Lecture notes: side-chain changes in a nanobody that binds a staphylococcal peroxiredoxin

The target is a peroxiredoxin from Staphylococcus, and the chain shown may be only one domain of it: MIEHDFYVKTHWEGGRNATGQISADHLNHEFSIPSELNGRGVGTNPDELLISAASGCITISLAATLERARLTFSKLIVNSKGTASLKDGLFKMEKIVHEPFIYVKTPSQKEKIENKINRLIKISDQNCMVSNSLRHNVKILIYPQVILE
The binder is a nanobody, numbered here, like the target, by simple count along the chain, and it starts as: QVQLQESGGGLVAAGGSLRLSCAASGNSVSNLYVGWYRQAPGKERELVASIFNAGFLDYADSVKGRFTISRDNAKNTVYLAMASLKPEDTAVYYCAAIPLGDLGGYRIRESDLAYWGQGTQVTVSS

Backbone model:
Amino acid sequence: MIEHDFYVKTHWEGGRNATGQISADHLNHEFSIPSELNGRGVGTNPDELLISAASGCITISLAATLERARLTFSKLIVNSKGTASLKDGLFKMEKIVHEPFIYVKTPSQKEKIENKINRLIKISDQNCMVSNSLRHNVKILIYPQVILE
Amino acid sequence: QVQLQESGGGLVAAGGSLRLSCAASGNSVSNLYVGWYRQAPGKERELVASIFNAGFLDYADSVKGRFTISRDNAKNTVYLAMASLKPEDTAVYYCAAIPLGDLGGYRIRESDLAYWGQGTQVTVSS
């Protein structure tokens, strides 16, 4: 088994209403507790970072799945929403919903993708590392559309 | 500094309704996490319902669908509306609170609550 490590560093001074810095090789941003949870609401936050990882991963996986199926598309736009709850005193991310929009230039391209869309989405989700890491704790739902430009 | 005063308890027949009130002073209820706890004789105190804000409400499974927690910022009061009451709901009901700025993370435990009311008795007769 070959393993690879990814590294993130956070820096934080103070209590709940402080701000901090999150950094990695390709990430450098201020963060705090979001205003929805009565924090400072400055910079990014753990909730949107989790959703961002899921959204980026499913986007990459869908692009790769379409390419391997030799299905032509012009671009992908994926809107993602995470839903949090409070249960037994614990805040939890309950679900993440992805809405991929697959843009194509011809009706033939649209038909080819739509005929396979359920399988394409299933494969994309199965190949997504973040979806696989979350699936037993966070419900993942994917509702695609194919859009003729 | 925060003071909590419960009211609205009493004797009610099974199937009946009550509304408990938790009036706060010393801080705005909009700055507080507020929970209702209950303790029946011989049992441990348990969370009934809590409000973090309008988007985050927490209910024990045993009361879900029958009890509703709400907040009135103008009156600085948190309410527990109790419907379809059962003899098993008989207990002393306490409101408890902690300022949101004093929370330690993404978990809120009974032991974290700094302010407690004196309790109000609810008795449900068969």
């Amino acid at each position: 088994m070959i393993e690879h490590d990814f590294y993130v560093k956070t820096h934080w001074e103070g209590g709940r209403n402080a701000t901090g810095q999150i950094s990695a090789d390709h990430l450098n941003h201020e963060f705090s507790i979001p205003s929805e949870l009565n924090g400072r609401g400055v910079g990014t936050n753990p909730d949107e970072l989790l959703i961002s990882a899921a959204s980026g991963c499913i986007t990459i996986s869908l692009a790769a799945t379409l390419e391997r199926a030799r299905l032509t598309f012009s671009k992908l736009i994926v809107n993602s929403k995470g839903t949090a709850s409070l249960k037994d005193g614990l805040f939890k991310m309950e679900k993440i919903v992805h809405e991929p929009f697959i843009y194509v230039k011809t009706p033939s391209q649209k038909e080819k993708i739509e005929n396979k869309i359920n399988r394409l989405i299933k494969i994309s989700d199965q190949n997504c590392m973040v979806s696989n890491s979350l699936r037993h704790n966070v419900k993942i739902l994917i509702y695609p559309q194919v859009i003729l430009e | 500094q925060v003071q909590l005063q419960e009211s609205g308890g009493g004797l009610v027949a099974a199937g009946g309704s009550l509304r408990l009130s938790c009036a706060a002073s010393g801080n705005s209820v909009s700055n507080l996490y507020v929970g209702w706890y209950r303790q029946a004789p011989g049992k441990e105190r348990e969370l009934v319902a809590s409000i973090f804000n309008a988007g985050f409400l927490d209910y024990a499974d045993s009361v879900k669908g029958r009890f509703t927690i709400s907040r009135d910022n103008a009156k600085n009061t948190v309410y527990l509306a109790m419907a379809s009451l059962k003899p098993e709901d008989t207990a002393v009901y306490y409101c408890a609170a902690i300022p949101l700025g004093d929370l330690g993370g993404y978990r809120i435990r009974e032991s974290d609550l700094a302010y407690w009311g004196q309790g109000t008795q609810v008795t449900v007769s068969s």
Every structure and every outcome below is a structure prediction model's view of the interface, computed and not measured in a laboratory, so whether any of these sequences really binds is unknown.

The first candidate carries two mutations, F to Y at position 52 in CDR2 and G to S at position 101 in CDR3. Put simply, the pair is predicted to make this binder stick to the target less tightly than the starting design, which stays as the parent sequence. In the parent, the binder's F52 lies against L37 and F91 of the target, while G101 only grazes the target's R16 and N17. Neither new side chain is placed with confidence. Tyrosine adds a polar hydroxyl to a ring that sits among hydrophobic residues, which may be part of the cost, but the two mutations came together and the loss cannot be assigned to either.

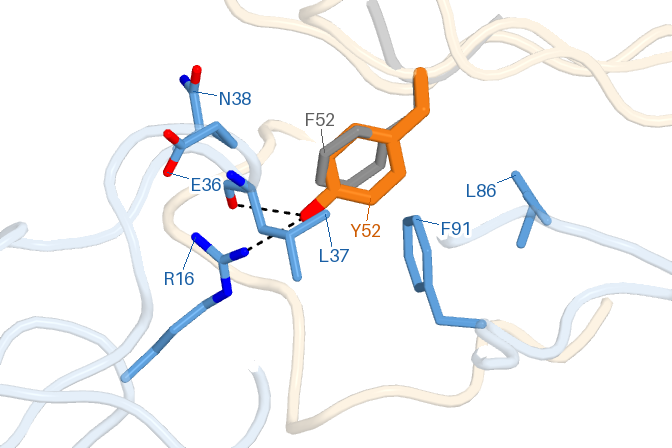
The F to Y mutation at position 52, with the old side chain in gray, the new one in orange and target residues including L37 and F91 in blue. In every panel, a dashed line is a polar contact in that particular model; the description keeps to bonds found in a majority of the models.

The second candidate also has two mutations, G to R at position 55 in CDR2 and Y to F at position 106 in CDR3. Curator note — with both in place, the binder is predicted to bind the target plausibly better, and it becomes the new parent sequence. G55 had no steady contact, whereas R55 rests against the target's E36. At 106, the ring keeps its place against L37 and F91 and the backbone pairing with F91, and now also reaches I33. A positive arginine suits a negative glutamate, and a ring without a hydroxyl suits a hydrophobic patch, so either change could plausibly help. This candidate does not separate them.

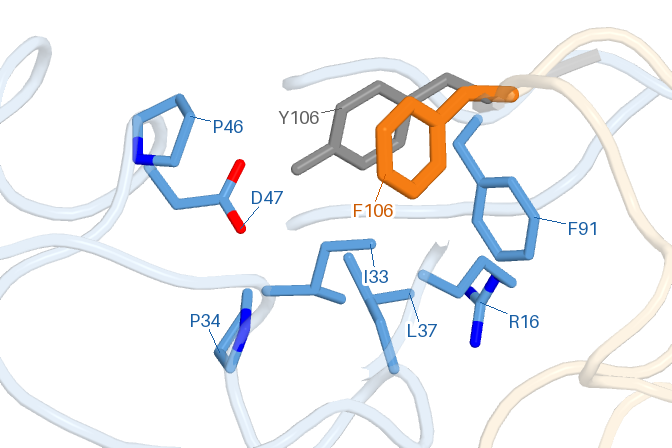
The Y to F mutation at position 106, shown with target residues including I33, L37 and F91.

Next comes S to T at position 50, in CDR2. With this mutation, binding is predicted to come out weaker than for the parent sequence, which is kept. Both serine and threonine make only slight contact with the target's L86. The listed changes are at a neighbor: the binder's D58 gains a salt bridge with K87 but loses its hydrogen bond to the backbone of G89. One inference is that the extra methyl group of threonine is poorly accommodated here.

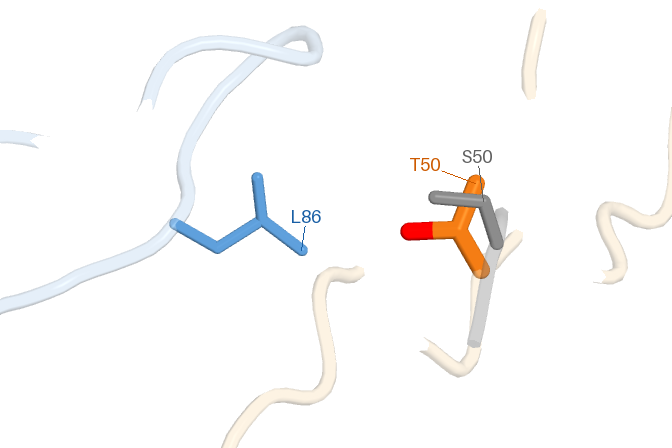
The S to T mutation at position 50, shown with L86 of the target.

The next candidate changes F to M at position 56, again in CDR2. The mutation is expected to weaken binding by a wide margin, and the parent sequence stands. F56 is one of the binder's broadest contacts, covering L37, A84, S85, L86 and F91 of the target. The model does not place the methionine reliably, so its contacts cannot be read. Methionine is also hydrophobic, but it lacks the flat aromatic ring, and that is the likeliest difference to matter.

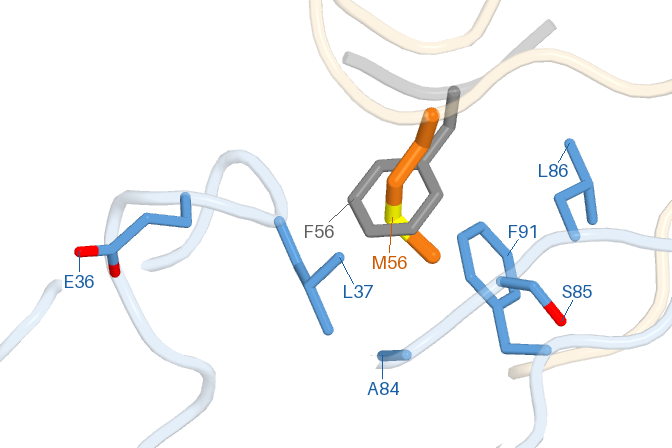
The F to M mutation at position 56, shown with target residues including L37, L86 and F91.

Position 50 returns with a different mutation, S to H. The sequence containing it is predicted to bind the target much more loosely, and the parent sequence is unchanged. The small serine brushed L86; the histidine has no reliable placement. Histidine is far bulkier than serine, and threonine, only a little larger, was also predicted to be worse. Together they suggest that this spot has little room to spare.

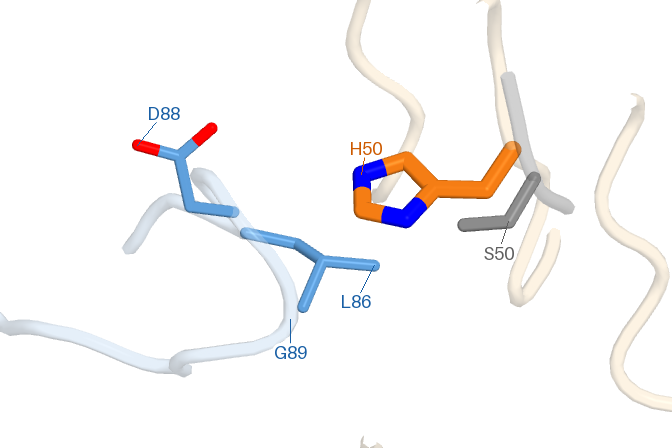
The S to H mutation at position 50, shown with L86, D88 and G89 of the target.

The next candidate pairs L to F at position 57 in CDR2 with G to S at position 101 in CDR3. For the binder in complex with the target, this double variant is predicted to be an affinity-neutral change, and it is not carried forward. Leucine and phenylalanine at 57 both touch L86 only lightly, and S101 loses the faint contact that G101 had with R16. D58 again trades its hydrogen bond to the G89 backbone for a salt bridge with K87. Little changes at the mutated positions themselves, which fits the flat result, although two opposing effects could also cancel.

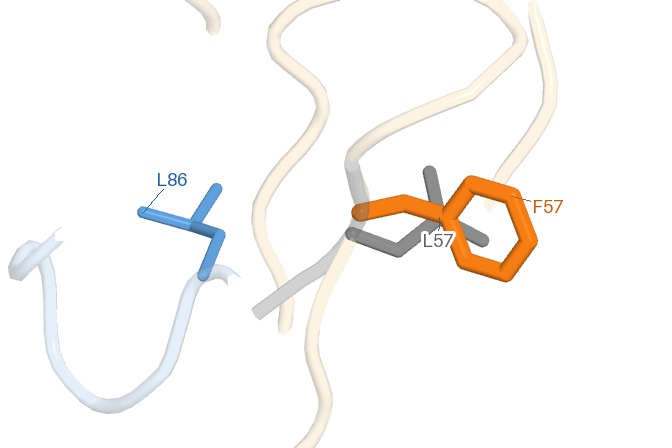
The L to F mutation at position 57, shown with L86 of the target.

Now R55, introduced earlier, is changed to D. Put simply, R to D at position 55 is predicted to make this binder stick to the target about as before, and the parent sequence keeps its arginine. The contact with E36 disappears, as might be expected when a negative side chain replaces a positive one beside a glutamate. The binder's N53 also loses a hydrogen bond to N38. Why these losses carry no predicted cost is not clear from the contacts.

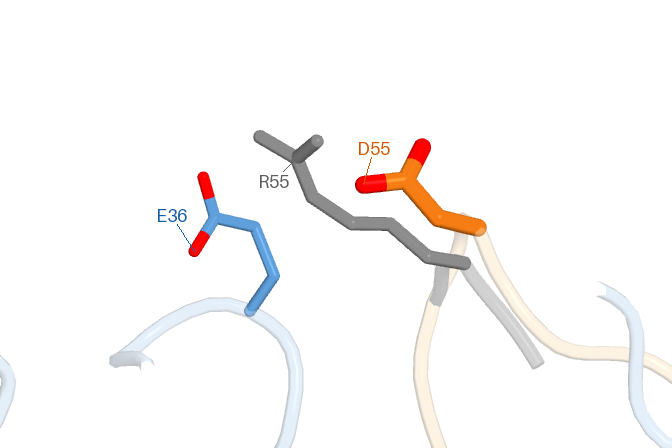
The R to D mutation at position 55, shown with E36 of the target.

Position 101 in CDR3 is tried again, this time alone and as G to D. Curator note — with this mutation in place, the binder is predicted to bind the target plausibly better, and D101 joins the parent sequence. Glycine, with no side chain to offer, merely grazed R16. Aspartate forms a hydrogen bond with N17 of the target. A polar, negatively charged group seems well suited to a neighborhood containing an asparagine and an arginine, though the contact list shows no salt bridge to R16.

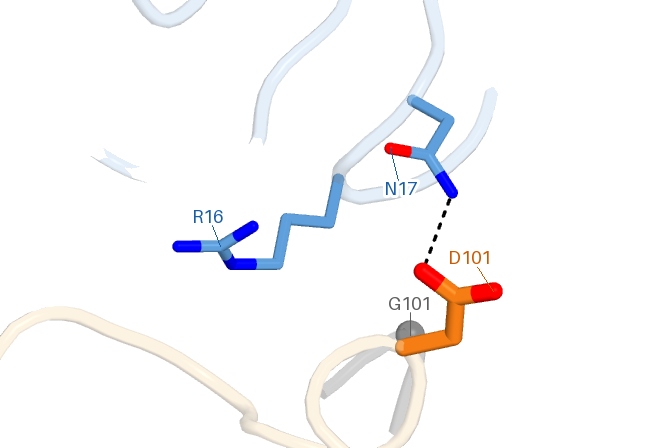
The G to D mutation at position 101, shown with R16 and N17 of the target.

The next mutation is A to D at position 114, toward the end of CDR3. With it, binding is predicted to come out stronger than for the parent sequence, and D114 is carried forward. Neither the alanine nor the aspartate has a steady contact with the target, and no other contact is listed as changing. The interface therefore does not explain the gain. An effect within the binder itself is possible, but nothing here shows one.

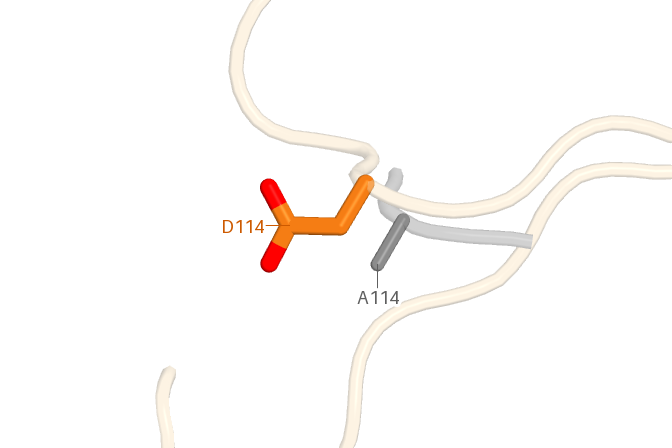
The A to D mutation at position 114, where no target residue is close enough to be drawn.

L to V at position 103, in CDR3, follows. This mutation is expected to weaken binding, and the leucine stays in the parent sequence. Both side chains touch R16 only lightly. Elsewhere, N53 gains a hydrogen bond to N38, while D58 loses its bond to the G89 backbone and F106 loses its contact with I33. Valine is the shorter side chain, and the loss of bulk may let the loop settle a little differently.

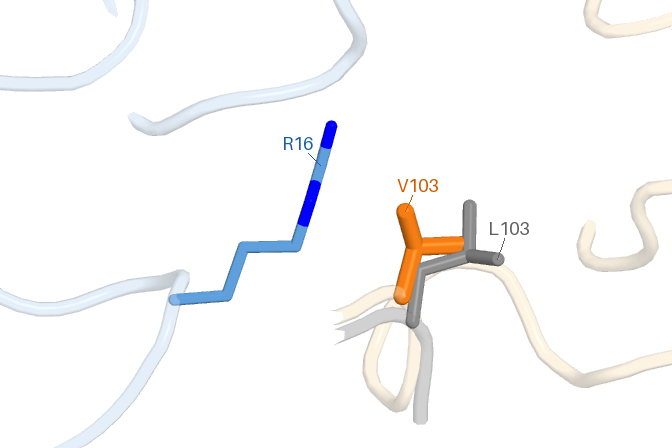
The L to V mutation at position 103, shown with R16 of the target.

The next candidate turns to CDR1, with N to D at position 31. The sequence containing it is predicted to bind the target with unchanged tightness, and the parent sequence remains as it was. Neither side chain has a steady contact with the target, so a neutral outcome is easy to accept. Position 114 is a reminder, however, that lack of contact does not guarantee lack of effect.

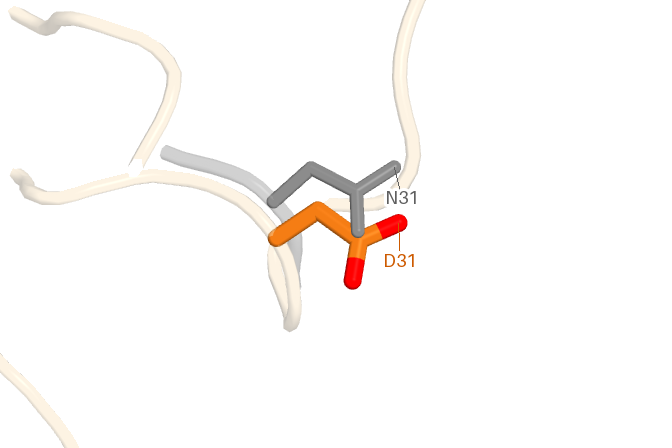
The N to D mutation at position 31, where no target residue is close enough to be drawn.

F to M at position 56 is now repeated in the updated parent sequence, which carries D101 and D114. For the binder in complex with the target, this variant is predicted to be a strongly affinity-reducing change, and F56 is retained. This time the methionine is placed, and it meets the same five target residues as the phenylalanine: L37, A84, S85, L86 and F91. Around it, F52 loses contact with N38 and R55 loses contact with E36, while L103 gains R16 and I108 gains F91. Touching the same residues is evidently not enough for the model, which again points toward the aromatic ring.

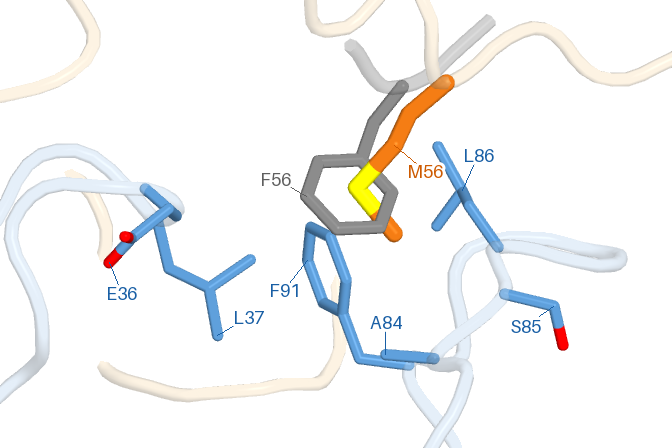
The F to M mutation at position 56 in the updated parent, shown with target residues including L37, L86 and F91.

Position 55 now goes back from R to G. Put simply, this mutation is predicted to make the binder stick to the target less tightly, so the arginine stays. The contact with E36 is lost and nothing replaces it. That loss may contribute, but aspartate lost the same contact in an earlier parent at no predicted cost, so it cannot be the whole account.

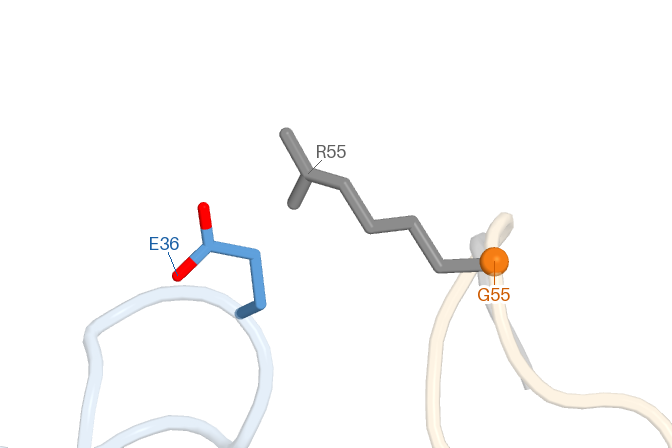
The R to G mutation at position 55, shown with E36 of the target.

Position 52 is revisited with F to M. Curator note — with this mutation in place, the binder is predicted to bind the target plausibly much worse, and F52 is kept. Both side chains lie against L37, N38 and F91. L103 gains a contact with R16, and F106 loses I33. As at position 56, a flexible hydrophobic chain reaches the same residues yet does not substitute for the ring.

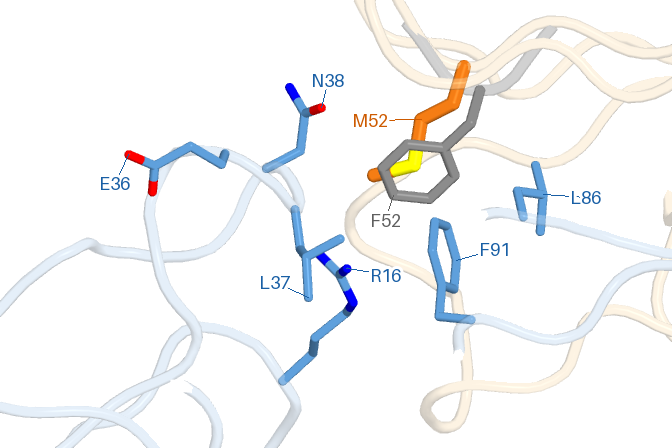
The F to M mutation at position 52, shown with target residues including L37, N38 and F91.

In CDR1, Y to F at position 33 removes a single hydroxyl. With this mutation, binding is predicted to come out weaker than for the parent sequence, which keeps its tyrosine. Both rings only skim L86, but D58 loses its hydrogen bond to the G89 backbone. The hydroxyl appears to be useful here, though the contacts do not show how.

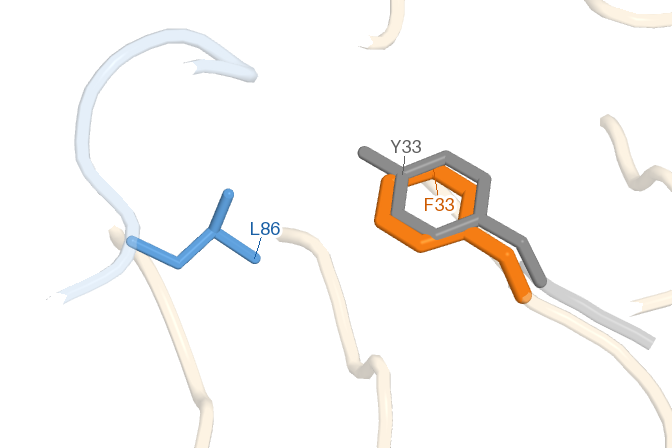
The Y to F mutation at position 33, shown with L86 of the target.

Then I to S at position 108, in CDR3. This mutation is expected to weaken binding severely, and the parent sequence is left unchanged. I108 pairs through its backbone with the backbone of G89 on the target, and the serine has no reliable placement. Since any residue has a backbone that could in principle pair this way, the loss suggests that the bulky hydrophobic side chain of isoleucine also matters.

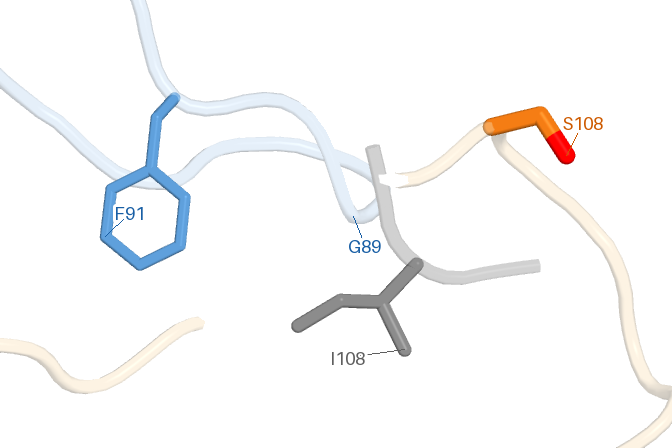
The I to S mutation at position 108, laid onto the earlier design's pose and shown with G89 and F91 of the target.

With the trials complete, the best sequence is the parent carrying R55, D101, F106 and D114, predicted to bind far better than the starting design, with moderate confidence in its interface: QVQLQESGGGLVAAGGSLRLSCAASGNSVSNLYVGWYRQAPGKERELVASIFNARFLDYADSVKGRFTISRDNAKNTVYLAMASLKPEDTAVYYCAAIPLDDLGGFRIRESDLDYWGQGTQVTVSS

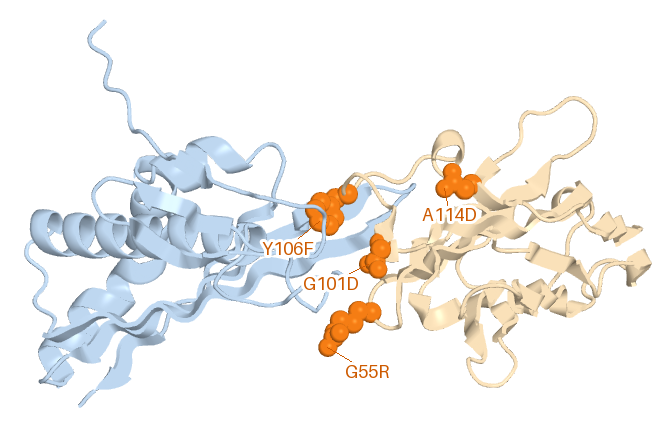
The whole final complex, with the target in pale blue, the binder in pale orange and the side chains that differ from the start as orange spheres.

What, then, do the predictions favor against this target? The center is a hydrophobic patch around L37, L86 and F91, and it wants aromatic rings from the binder. Keep phenylalanine at 52 and 56: methionine is predicted to cost a great deal at both, and tyrosine at 52 fared worse, though only alongside a second mutation. Phenylalanine at 106 fits the same patch, but it was never tested apart from R55. Along the neighboring strand, keep a bulky hydrophobic residue at 108, where the backbone pairs with G89, and keep D58, which reaches K87, D88 and G89, although it was never mutated itself.

At the edges, polar and charged side chains do better. Aspartate at 101, near N17, is the most clearly isolated contact gain. Arginine at 55, near E36, is favored over glycine, while its advantage over aspartate is unproven. Avoid enlarging S50, trimming L103 or removing the hydroxyl of Y33; these residues barely meet the target, yet changing them is predicted to hurt. Finally, D114 is favored without any contact to explain it, so it is best kept as an observation and not turned into a rule.